The target was an endonuclease, or possibly one domain of it, from an unclassified member of the Caudoviricetes, the tailed phages.

Target sequence: MKPQIRRSKSSDNPLEKQEGMALTSWVRSHYPEALFAHVANEGQERKIAEGLVPGYPDYTLDEARGGYFGLRIELKRRKGGKLSDNQKDIAVKLLNNGYVWTACRGFPEAKAIIQWYMSMSKTVPLNVNPESEIPITSLSHN

The site was largely helical, and the binder was an antibody Fv with a heavy chain (HC) and a light chain (LC).

Starting design: VH: QVQLQESGPGLVKPSQTLSLTCSFSGFSLTTFPNVVGWIRQPSGKGLEWLAHIYINGAAQYNPSLKSRLTISKDTSKNQVSLKITSVTAADTAVYFCAHFSMSLNAFDYWGQGTLVTVSS VL: DIQMTQSTSSLSASVGDRVTITCRASQSIFGFVNWYQQKPGKAVKLLIYYTDDLFSGVPSRFSGSGSGTDYTLTISSLQQEDFATYFCQQNYDLPTTFGQGTKLEIK

Here is the predicted structure of the unmutated complex.
């Protein structure tokens, strides 16, 4: 039998925003060197024209681990969260490009997923000295 | 139906290596997000987490025992193994394997446990 | 490491009683508390996860509550089959740790 989550009535079921704040605090305290960021993904048509992507994952963890380029987290409420068609389309693109994408029901699931992701060996980065000839645009002037 | 079963030697002499095997069904370590862990219980005492292993072979260990523990998997046999080197009487316990649910952040299904006695 | 303390090692109650078992963490664990039931010779069973969420198949007489460092498991109307030892577990930080257990004896 596959384990099933039975959603009981919970007086402590926090709002999605509160879950995101708790998650962010936890990640920063446990992985202070990790690049963990919230991505704005809701807005009106003007913001979309400026480059906001509806359905983009709520969080990025830009740590190269286990051969993946990073982790992308869609954070849902512990109860009632559903994936939109935009979210599903973006998930497929991210997976095809070597990212781990996952939807997490609240802080507890997101914490477990990040612990798993960070348990993998670091992917060896390019051997680049930031103060030398980095082949990224003209960052050589003050 | 998730089921797990531990097997072990029953009796091990001090300084030897204790080897345990967890055989399971109802899930696979080829399917994310399944995790299998080991927990032990000395007689009349509480539970102590030892290690767990993920689908990709990554593992985490209790730091107090890390130098003596090795967890491994055989995905084709639906088995997870734990080795504990240099055992002493303090390693006498009932050893459980359990499935860890990332969705619940909890050990949702456990085996019945196997007693291992370390006796000189 | 985070220590989990169950201050009561055993307690006795009668069928039908309301029973409360407590667990205290050595630091705030933000609701990452699970509760387990252990009977001799049987597999350990998950009852409650994340403070108050009931695991599938667990009777509704079991409930959990708490915040910060203080957490409780409540059995609202004790049944004969509830004779067991109960453990809390924190899974906020590794190593995940368990309380020493509370043995519930039915009169």
């Amino acid at each position: 039998m596959k384990p099933q989550i039975r959603r009981s009535k919970s007086s402590d079921n926090p709002l999605e925003k509160q879950e995101g704040m708790a998650l962010t605090s936890w990640v920063r305290s446990h992985y202070p060197e990790a690049l963990f960021a919230h991505v704005a993904n809701e807005g009106q048509e003007r913001k979309i024209a400026e480059g906001l992507v509806p359905g983009y994952p709520d969080y990025t963890l830009d740590e190269a681990r286990g051969g993946y380029f990073g982790l992308r987290i869609e954070l849902k409420r512990r109860k009632g969260g559903k994936l939109s068609d935009n979210q599903k389309d973006i998930a497929v693109k991210l997976l095809n490009n070597g990212y781990v994408w996952t939807a997490c029901r609240g802080f507890p699931e997101a914490k477990a997923i990040i612990q798993w992701y960070m348990s993998m060996s670091k992917t060896v980065p390019l051997n680049v000295n930031p103060e030398s000839e980095i082949p990224i645009t003209s960052l050589s002037h003050n | 139906q998730v089921q797990l079963q531990e097997s072990g030697p029953g009796l091990v002499k001090p300084s030897q290596t204790l080897s345990l095997t967890c055989s399971f069904s109802g899930f696979s370590l080829t399917t994310f997000p399944n995790v299998v862990g080991w927990i032990r219980q000395p007689s009349g005492k509480g539970l102590e987490w030892l290690a767990h292993i993920y689908i990709n072979g990554a593992a985490q260990y209790n730091p107090s025992l890390k130098s003596r523990l090795t967890i491994s998997k055989d995905t084709s046999k639906n088995q997870v193994s734990l080795k504990i080197t240099s055992v002493t009487a303090a390693d006498t316990a009932v050893y459980f394997c359990a499935h860890f649910s990332m969705s619940l952040n909890a050990f949702d299904y456990w085996g019945q446990g196997t007693l291992v006695t370390v006796s000189s | 490491d985070i220590q989990m303390t169950q201050s009561t090692s055993s307690l006795s109650a009668s069928v039908g009683d309301r029973v409360t078992i407590t667990c205290r963490a050595s630091q705030s664990i933000f609701g990452f508390v699970n509760w387990y039931q252990q009977k001799p010779g049987k597999a350990v069973k998950l009852l409650i996860y994340y403070t108050d969420d009931l695991f599938s198949g667990v009777p509704s007489r079991f409930s959990g509550s708490g915040s910060g460092t203080d957490y409780t498991l409540t059995i609202s109307s004790l049944q004969q089959e509830d004779f067991a030892t109960y453990f809390c577990q924190q899974n906020y930080d590794l190593p995940t740790t368990f309380g020493q257990g509370t043995k519930l004896e039915i009169k």

Binder residues are marked HC or LC and numbered sequentially along each chain, not by an antibody scheme; unmarked residues belong to the target. All structures and effects described here were predicted by a structural model and, though plausible, were not verified by experiment.

At the outset, HC F32, HC Y54 and HC M102 shared a hydrophobic patch formed by A112, I113 and W116. HC Q60 rested against S119, and HC S103 hydrogen-bonded to E109. LC F32 covered F107, P108 and K111, while the backbone of LC N91 bonded to K111. LC Y50 lay against R78 and P108, and LC D53 formed a salt bridge with R78. LC Y92 met W26 and H30, with LC D93 also engaging H30. Each step was made on, and compared with, the best design so far, called the template.

## Step 1: LC L94D

In mutant LC L94D, predicted target binding was preserved. The CDR-L3 leucine had only grazed Q115, and aspartate did the same, suggesting that this peripheral position could accommodate a charge. The pose shifted, bringing HC N105 into contact with P108 and K111, but to no clear advantage. The template was unchanged.

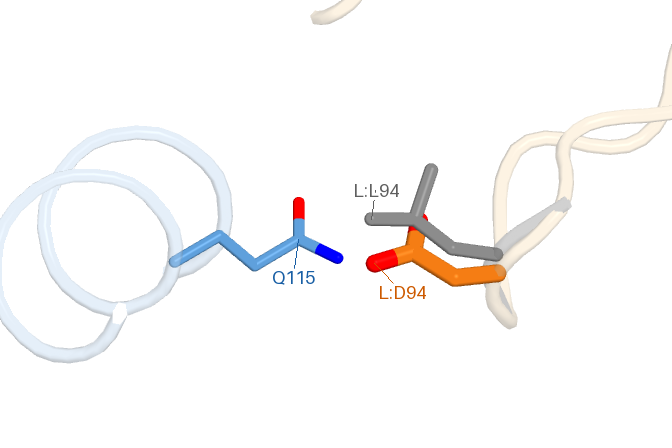
LC L94D beside Q115, with the old binder laid onto the new pose, the old side chain in gray, the new one in orange and the target in blue. Throughout, dashed lines are the polar contacts of just the one model drawn; a bond that most other predictions lack is treated as absent in the text.

## Step 2: LC Y50F and LC T51V

When LC Y50F and LC T51V were put into the binder, predicted affinity fell sharply. In CDR-L2, the tyrosine had rested on R78 and P108, whereas the threonine had no persistent target contact. Each mutation removed a hydroxyl group, but the variant could not be placed reliably on the target, so the cause remained unclear. Neither was kept.

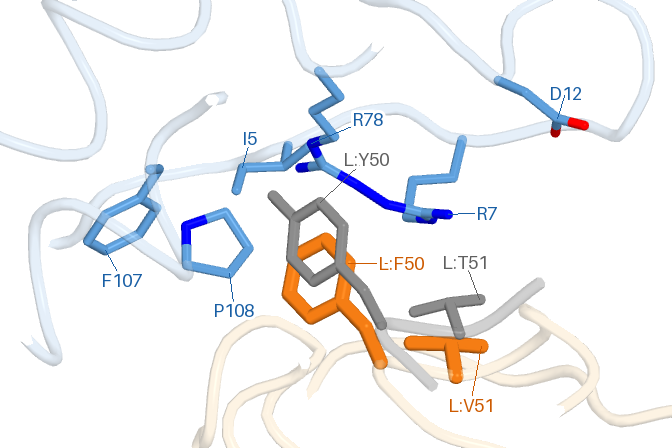
LC Y50F and LC T51V, with target residues including R78, F107 and P108.

## Step 3: HC P33R

For this binder, HC P33R was predicted to help binding. The CDR-H1 proline had made no lasting contact. In a shifted pose, arginine formed a salt bridge with E109 and hydrogen bonds to T102 and the backbone of A103, while HC N105 settled against P108. The benefit probably came from arginine's long reach and its positively charged guanidinium group, which can serve several acceptors at once. This variant became the template.

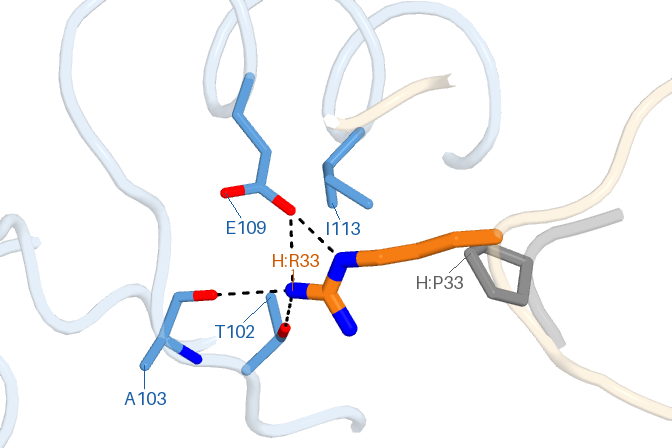
HC P33R with T102, A103, E109 and I113.

## Step 4: LC Y50L and LC D53N

The next mutations were LC Y50L and LC D53N, and modelled binding held. Leucine kept the contact with P108 but not R78, and the neutral asparagine gave up the R78 salt bridge. Elsewhere, HC N56 moved from M120 to W116, and HC N105 exchanged packing for hydrogen bonds to K111 and the P108 backbone. Either the R78 contacts contributed little or these adjustments offset their loss. The template stood.

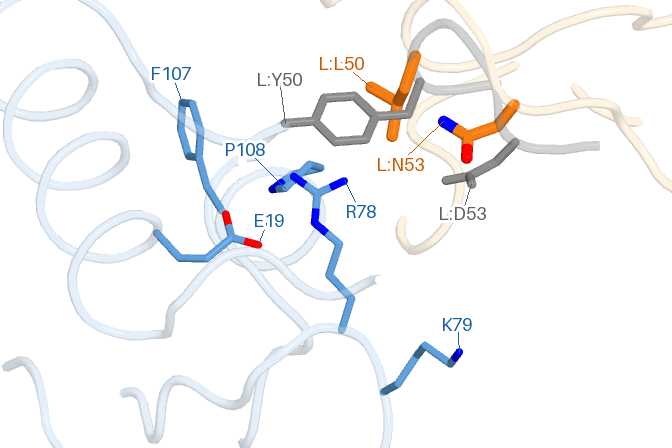
LC Y50L and LC D53N, with target residues including R78, K79 and P108.

## Step 5: HC R33N

Mutant HC R33N showed greatly diminished binding in the prediction. Asparagine is uncharged and presumably too short to reproduce arginine's links to T102, A103 and E109. No dependable pose emerged, however, so contacts could not account for the size of the loss. The arginine stayed.

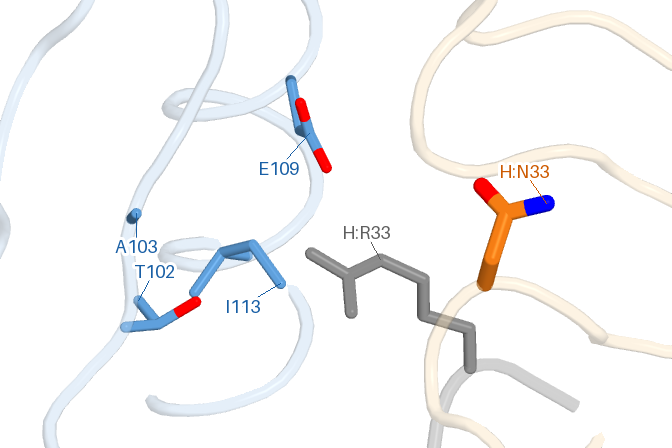
HC R33N with T102, A103, E109 and I113.

## Step 6: HC T30S and HC R33G

When HC T30S and HC R33G were introduced, computed affinity fell. Neither threonine nor serine at HC 30 engaged the target steadily. Glycine lost all of arginine's contacts, and the bond from HC S103 to E109 also disappeared. This pointed to HC R33G as the likelier cause, although the mutations were not separated. Both were discarded.

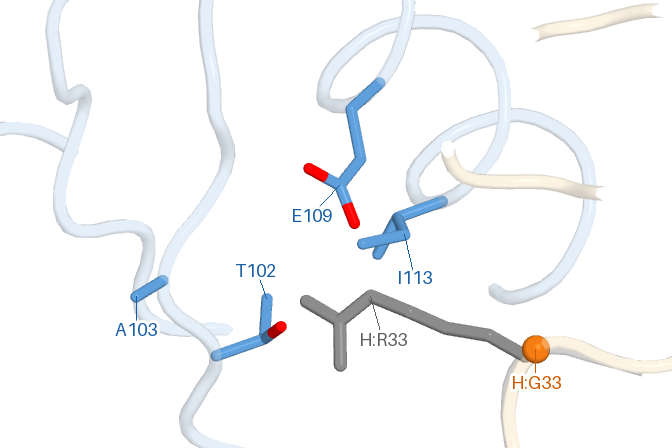
HC R33G with T102, A103, E109 and I113.

## Step 7: HC R33Y

For this binder, HC R33Y hindered predicted binding. Tyrosine retained a hydrogen bond to T102 and leaned on I113, but lacked the A103 bond and the E109 salt bridge. HC S103 also switched from E109 to R105. A large side chain with one hydroxyl was apparently no substitute for a charged group with several donors, and the template kept arginine.

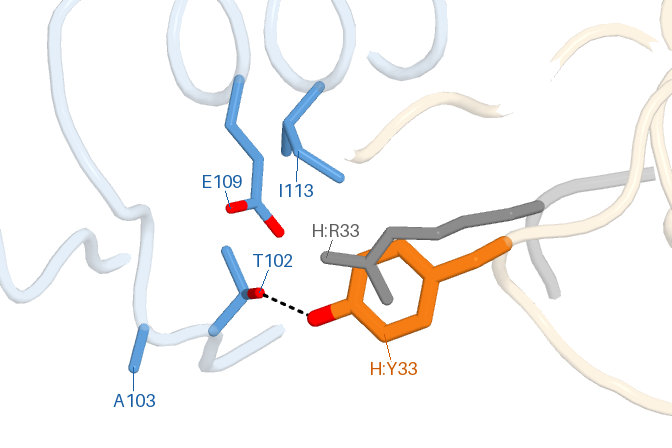
HC R33Y with T102, A103, E109 and I113.

## Step 8: HC Y54R and HC S103K

Here the mutations were HC Y54R and HC S103K, and predicted binding worsened greatly. The CDR-H2 tyrosine had lain against W116, and the CDR-H3 serine had bonded to E109. Two long cationic side chains may have fitted poorly in place of a ring and a small hydroxyl, but without a trustworthy pose this remained conjecture. Neither was carried forward.

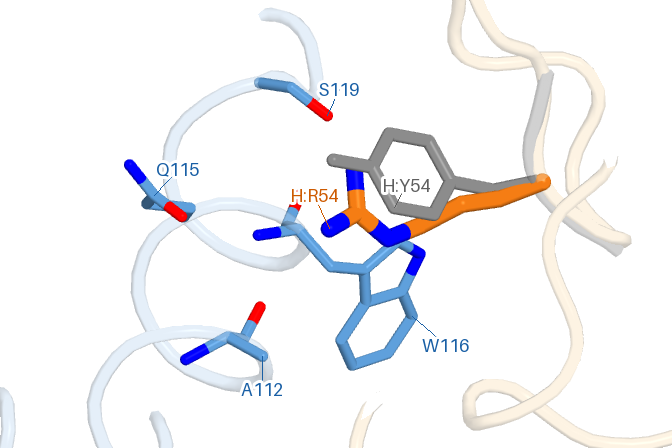
HC Y54R near A112, Q115, W116 and S119, with the variant laid onto the earlier design's pose.

## Step 9: HC S103T

In mutant HC S103T, modelled target binding was preserved. Threonine maintained the hydrogen bond to E109 and added some packing against it, while HC N105 gained a bond to the P108 backbone. The hydroxyl shared by serine and threonine seemed sufficient, with the extra methyl group merely tolerated. The template retained serine.

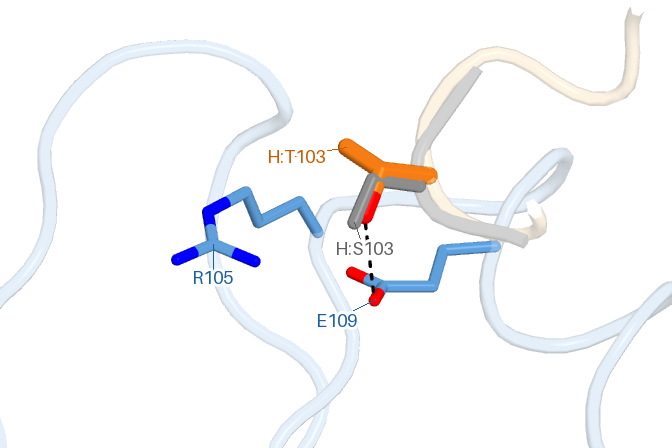
HC S103T with R105 and E109.

## Step 10: HC Y54I and LC Y92L

When HC Y54I and LC Y92L were put in together, predicted affinity dropped steeply. HC Y54 had contacted W116, while LC Y92, in CDR-L3, had nestled against W26 and H30. Branched aliphatic side chains may match these aromatic partners less well than flat rings do. The variant gave no reliable pose, and the loss could not be assigned to either mutation. Both tyrosines stayed.

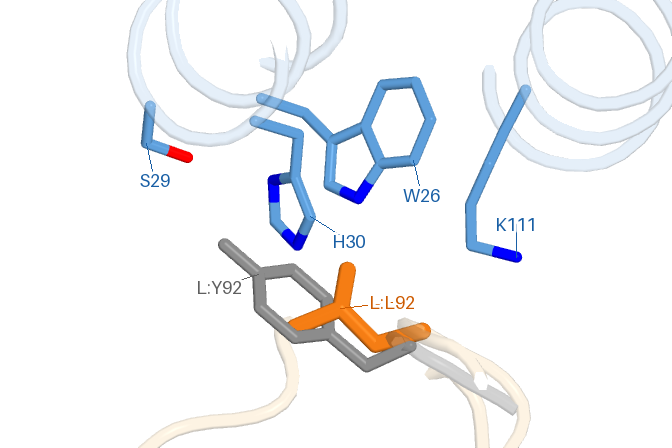
LC Y92L near W26, S29, H30 and K111, with the variant laid onto the earlier design's pose.

## Step 11: LC F30D and LC D93S

For this binder, LC F30D with LC D93S was predicted to help binding. The CDR-L1 phenylalanine had no stable partner, and its replacement only brushed M1, K2 and F107. In CDR-L3, serine kept the hydrogen bond to H30 without aspartate's packing. The LC Y92 backbone gained a bond to H30 and HC R33 gained contact with I113, while HC N56 left M120.

The smaller serine may have let its loop settle against H30, and LC D30 may have suited the positive charge near K2, but their contributions were not separable. The double mutant became the template.

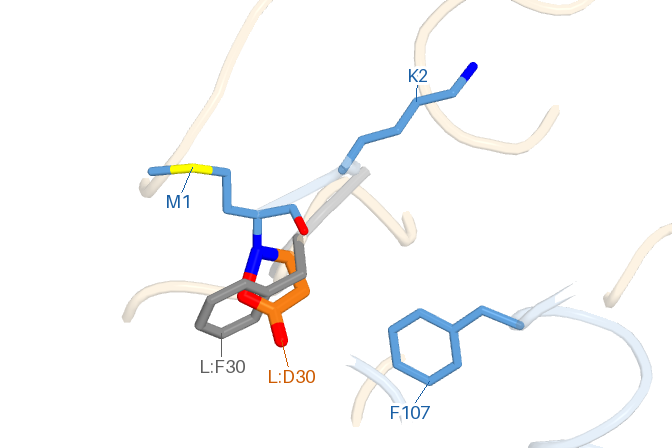
LC F30D with M1, K2 and F107.

## Step 12: LC Y49Q

The mutation examined next was LC Y49Q, and computed binding held. This framework tyrosine had skimmed R78, and glutamine made an equally faint contact with R6. The position probably lay too near the rim for the exchange to matter. It was not adopted.

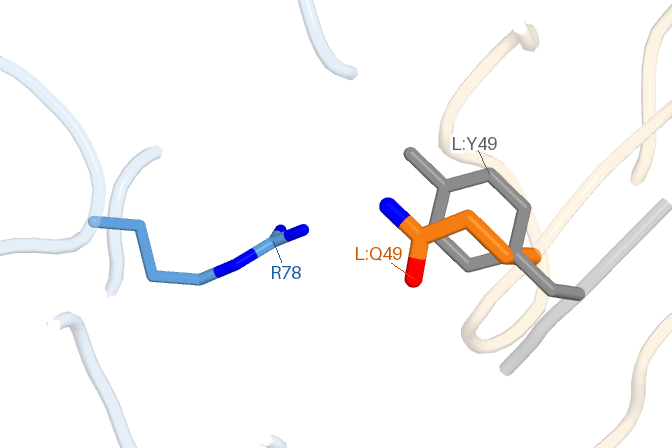
LC Y49Q with R78.

## Step 13: HC F32L and HC I55F

In the mutant carrying HC F32L and HC I55F, predicted target binding was enhanced. By this stage HC F32 no longer touched the target consistently, and HC I55, in CDR-H2, also lacked a steady partner. The new leucine fitted against I113 and W116, and the new phenylalanine against W116, although HC R33 lost its packing on E109 and I113. Fuller burial of the hydrophobic patch plausibly explained the pair's benefit. Both entered the template.

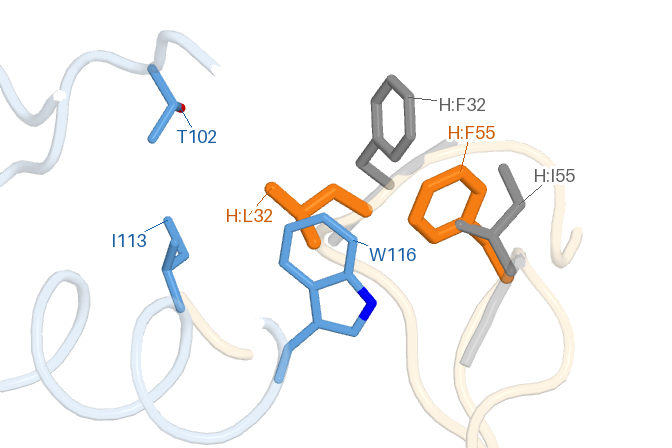
HC F32L and HC I55F with T102, I113 and W116.

## Step 14: HC T31N and LC D53E

When HC T31N and LC D53E were introduced, expected affinity held. HC 31 made no sustained contact before or after. Glutamate preserved the salt bridge with R78, suggesting that the flexible arginine could accept either length of acid. HC R33 regained contact with I113, but the template was not replaced.

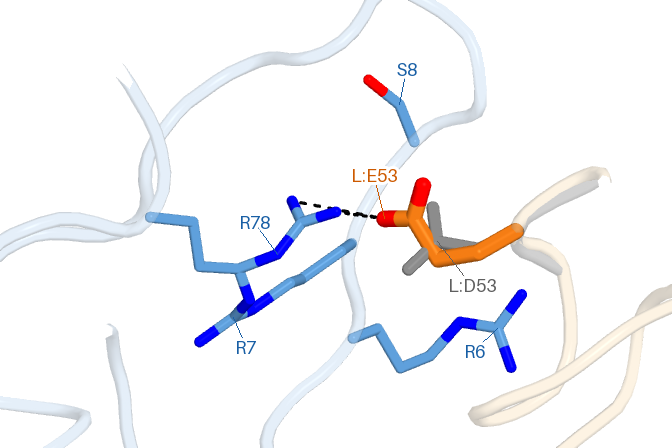
LC D53E with R6, R7, S8 and R78.

## Step 15: HC M102P and HC S103T

For this binder, HC M102P with HC S103T hindered modelled binding. The CDR-H3 methionine had spanned A112, I113 and W116, whereas proline only grazed the helix and missed W116. Threonine still bonded to E109, but HC N56 lost its packing on W116 and HC N105 its bond to the P108 backbone. Because HC S103T alone had been neutral on an earlier template, the short, rigid proline was probably responsible. The pair was set aside.

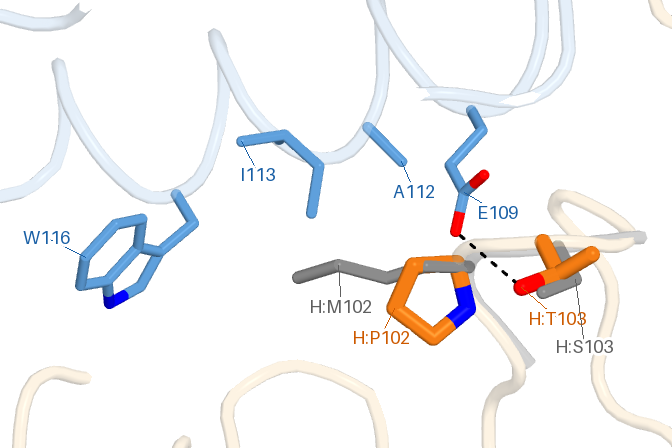
HC M102P and HC S103T with E109, A112, I113 and W116.

## Step 16: HC N105M and LC F32V

This step combined HC N105M with LC F32V, and predicted binding worsened. In CDR-H3, methionine replaced asparagine's hydrogen bonds to K111 and the P108 backbone with simple packing. In CDR-L1, valine reached F107 but not P108 or K111, both of which phenylalanine had covered. Either loss could have mattered, and new packing between LC L94 and Q115 evidently did not compensate. Neither mutation was retained.

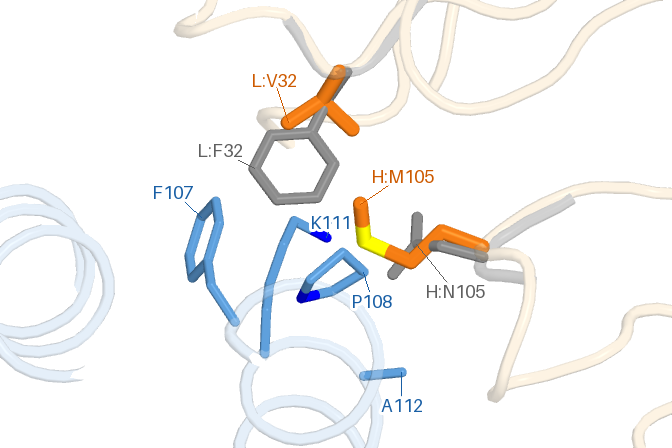
HC N105M and LC F32V with F107, P108, K111 and A112.

## The resulting design

The best design was the template established in step 13: VH: QVQLQESGPGLVKPSQTLSLTCSFSGFSLTTLRNVVGWIRQPSGKGLEWLAHIYFNGAAQYNPSLKSRLTISKDTSKNQVSLKITSVTAADTAVYFCAHFSMSLNAFDYWGQGTLVTVSS VL: DIQMTQSTSSLSASVGDRVTITCRASQSIDGFVNWYQQKPGKAVKLLIYYTDDLFSGVPSRFSGSGSGTDYTLTISSLQQEDFATYFCQQNYSLPTTFGQGTKLEIK

It carried HC F32L, HC P33R, HC I55F, LC F30D and LC D93S. Its predicted binding was far better than that of the starting design, and its interface was modelled with confidence.

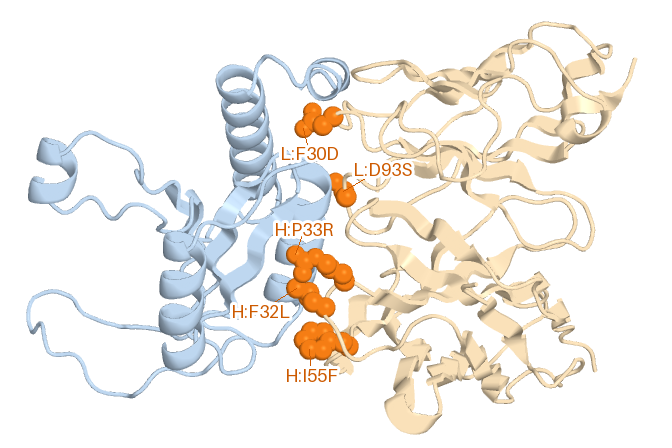
The whole final complex, with the target in pale blue, the binder in pale orange and the side chains that differ from the start as orange spheres.

The predictions favored a binder that covered the hydrophobic patch at A112, I113 and W116 while satisfying the polar groups around it. The clearest preference was for arginine at HC 33, linking E109 to T102 and A103. Evidence from paired mutations supported leucine at HC 32, methionine at HC 102 and aromatic rings at HC 54 and HC 55 over the patch. It likewise supported rings at LC 32, against F107, P108 and K111, and at LC 92, against W26 and H30.

Among the polar positions, the predictions favored a small hydroxyl at HC 103 for E109, probably asparagine at HC 105 for P108 and K111, and the combination of LC D30 with LC S93. LC D52 paired with R6 and R7, and LC D53 with R78, although the former was never varied and the latter appeared replaceable. The exchanges at the peripheral LC 49 and LC 94 made little difference. The changes to avoid, on these predictions, were replacing HC R33, putting proline at HC 102, and the combinations that traded the rings at HC 54, LC 92 or LC 32 for charged or aliphatic side chains, along with the unexplained but costly pairing of LC Y50F and LC T51V.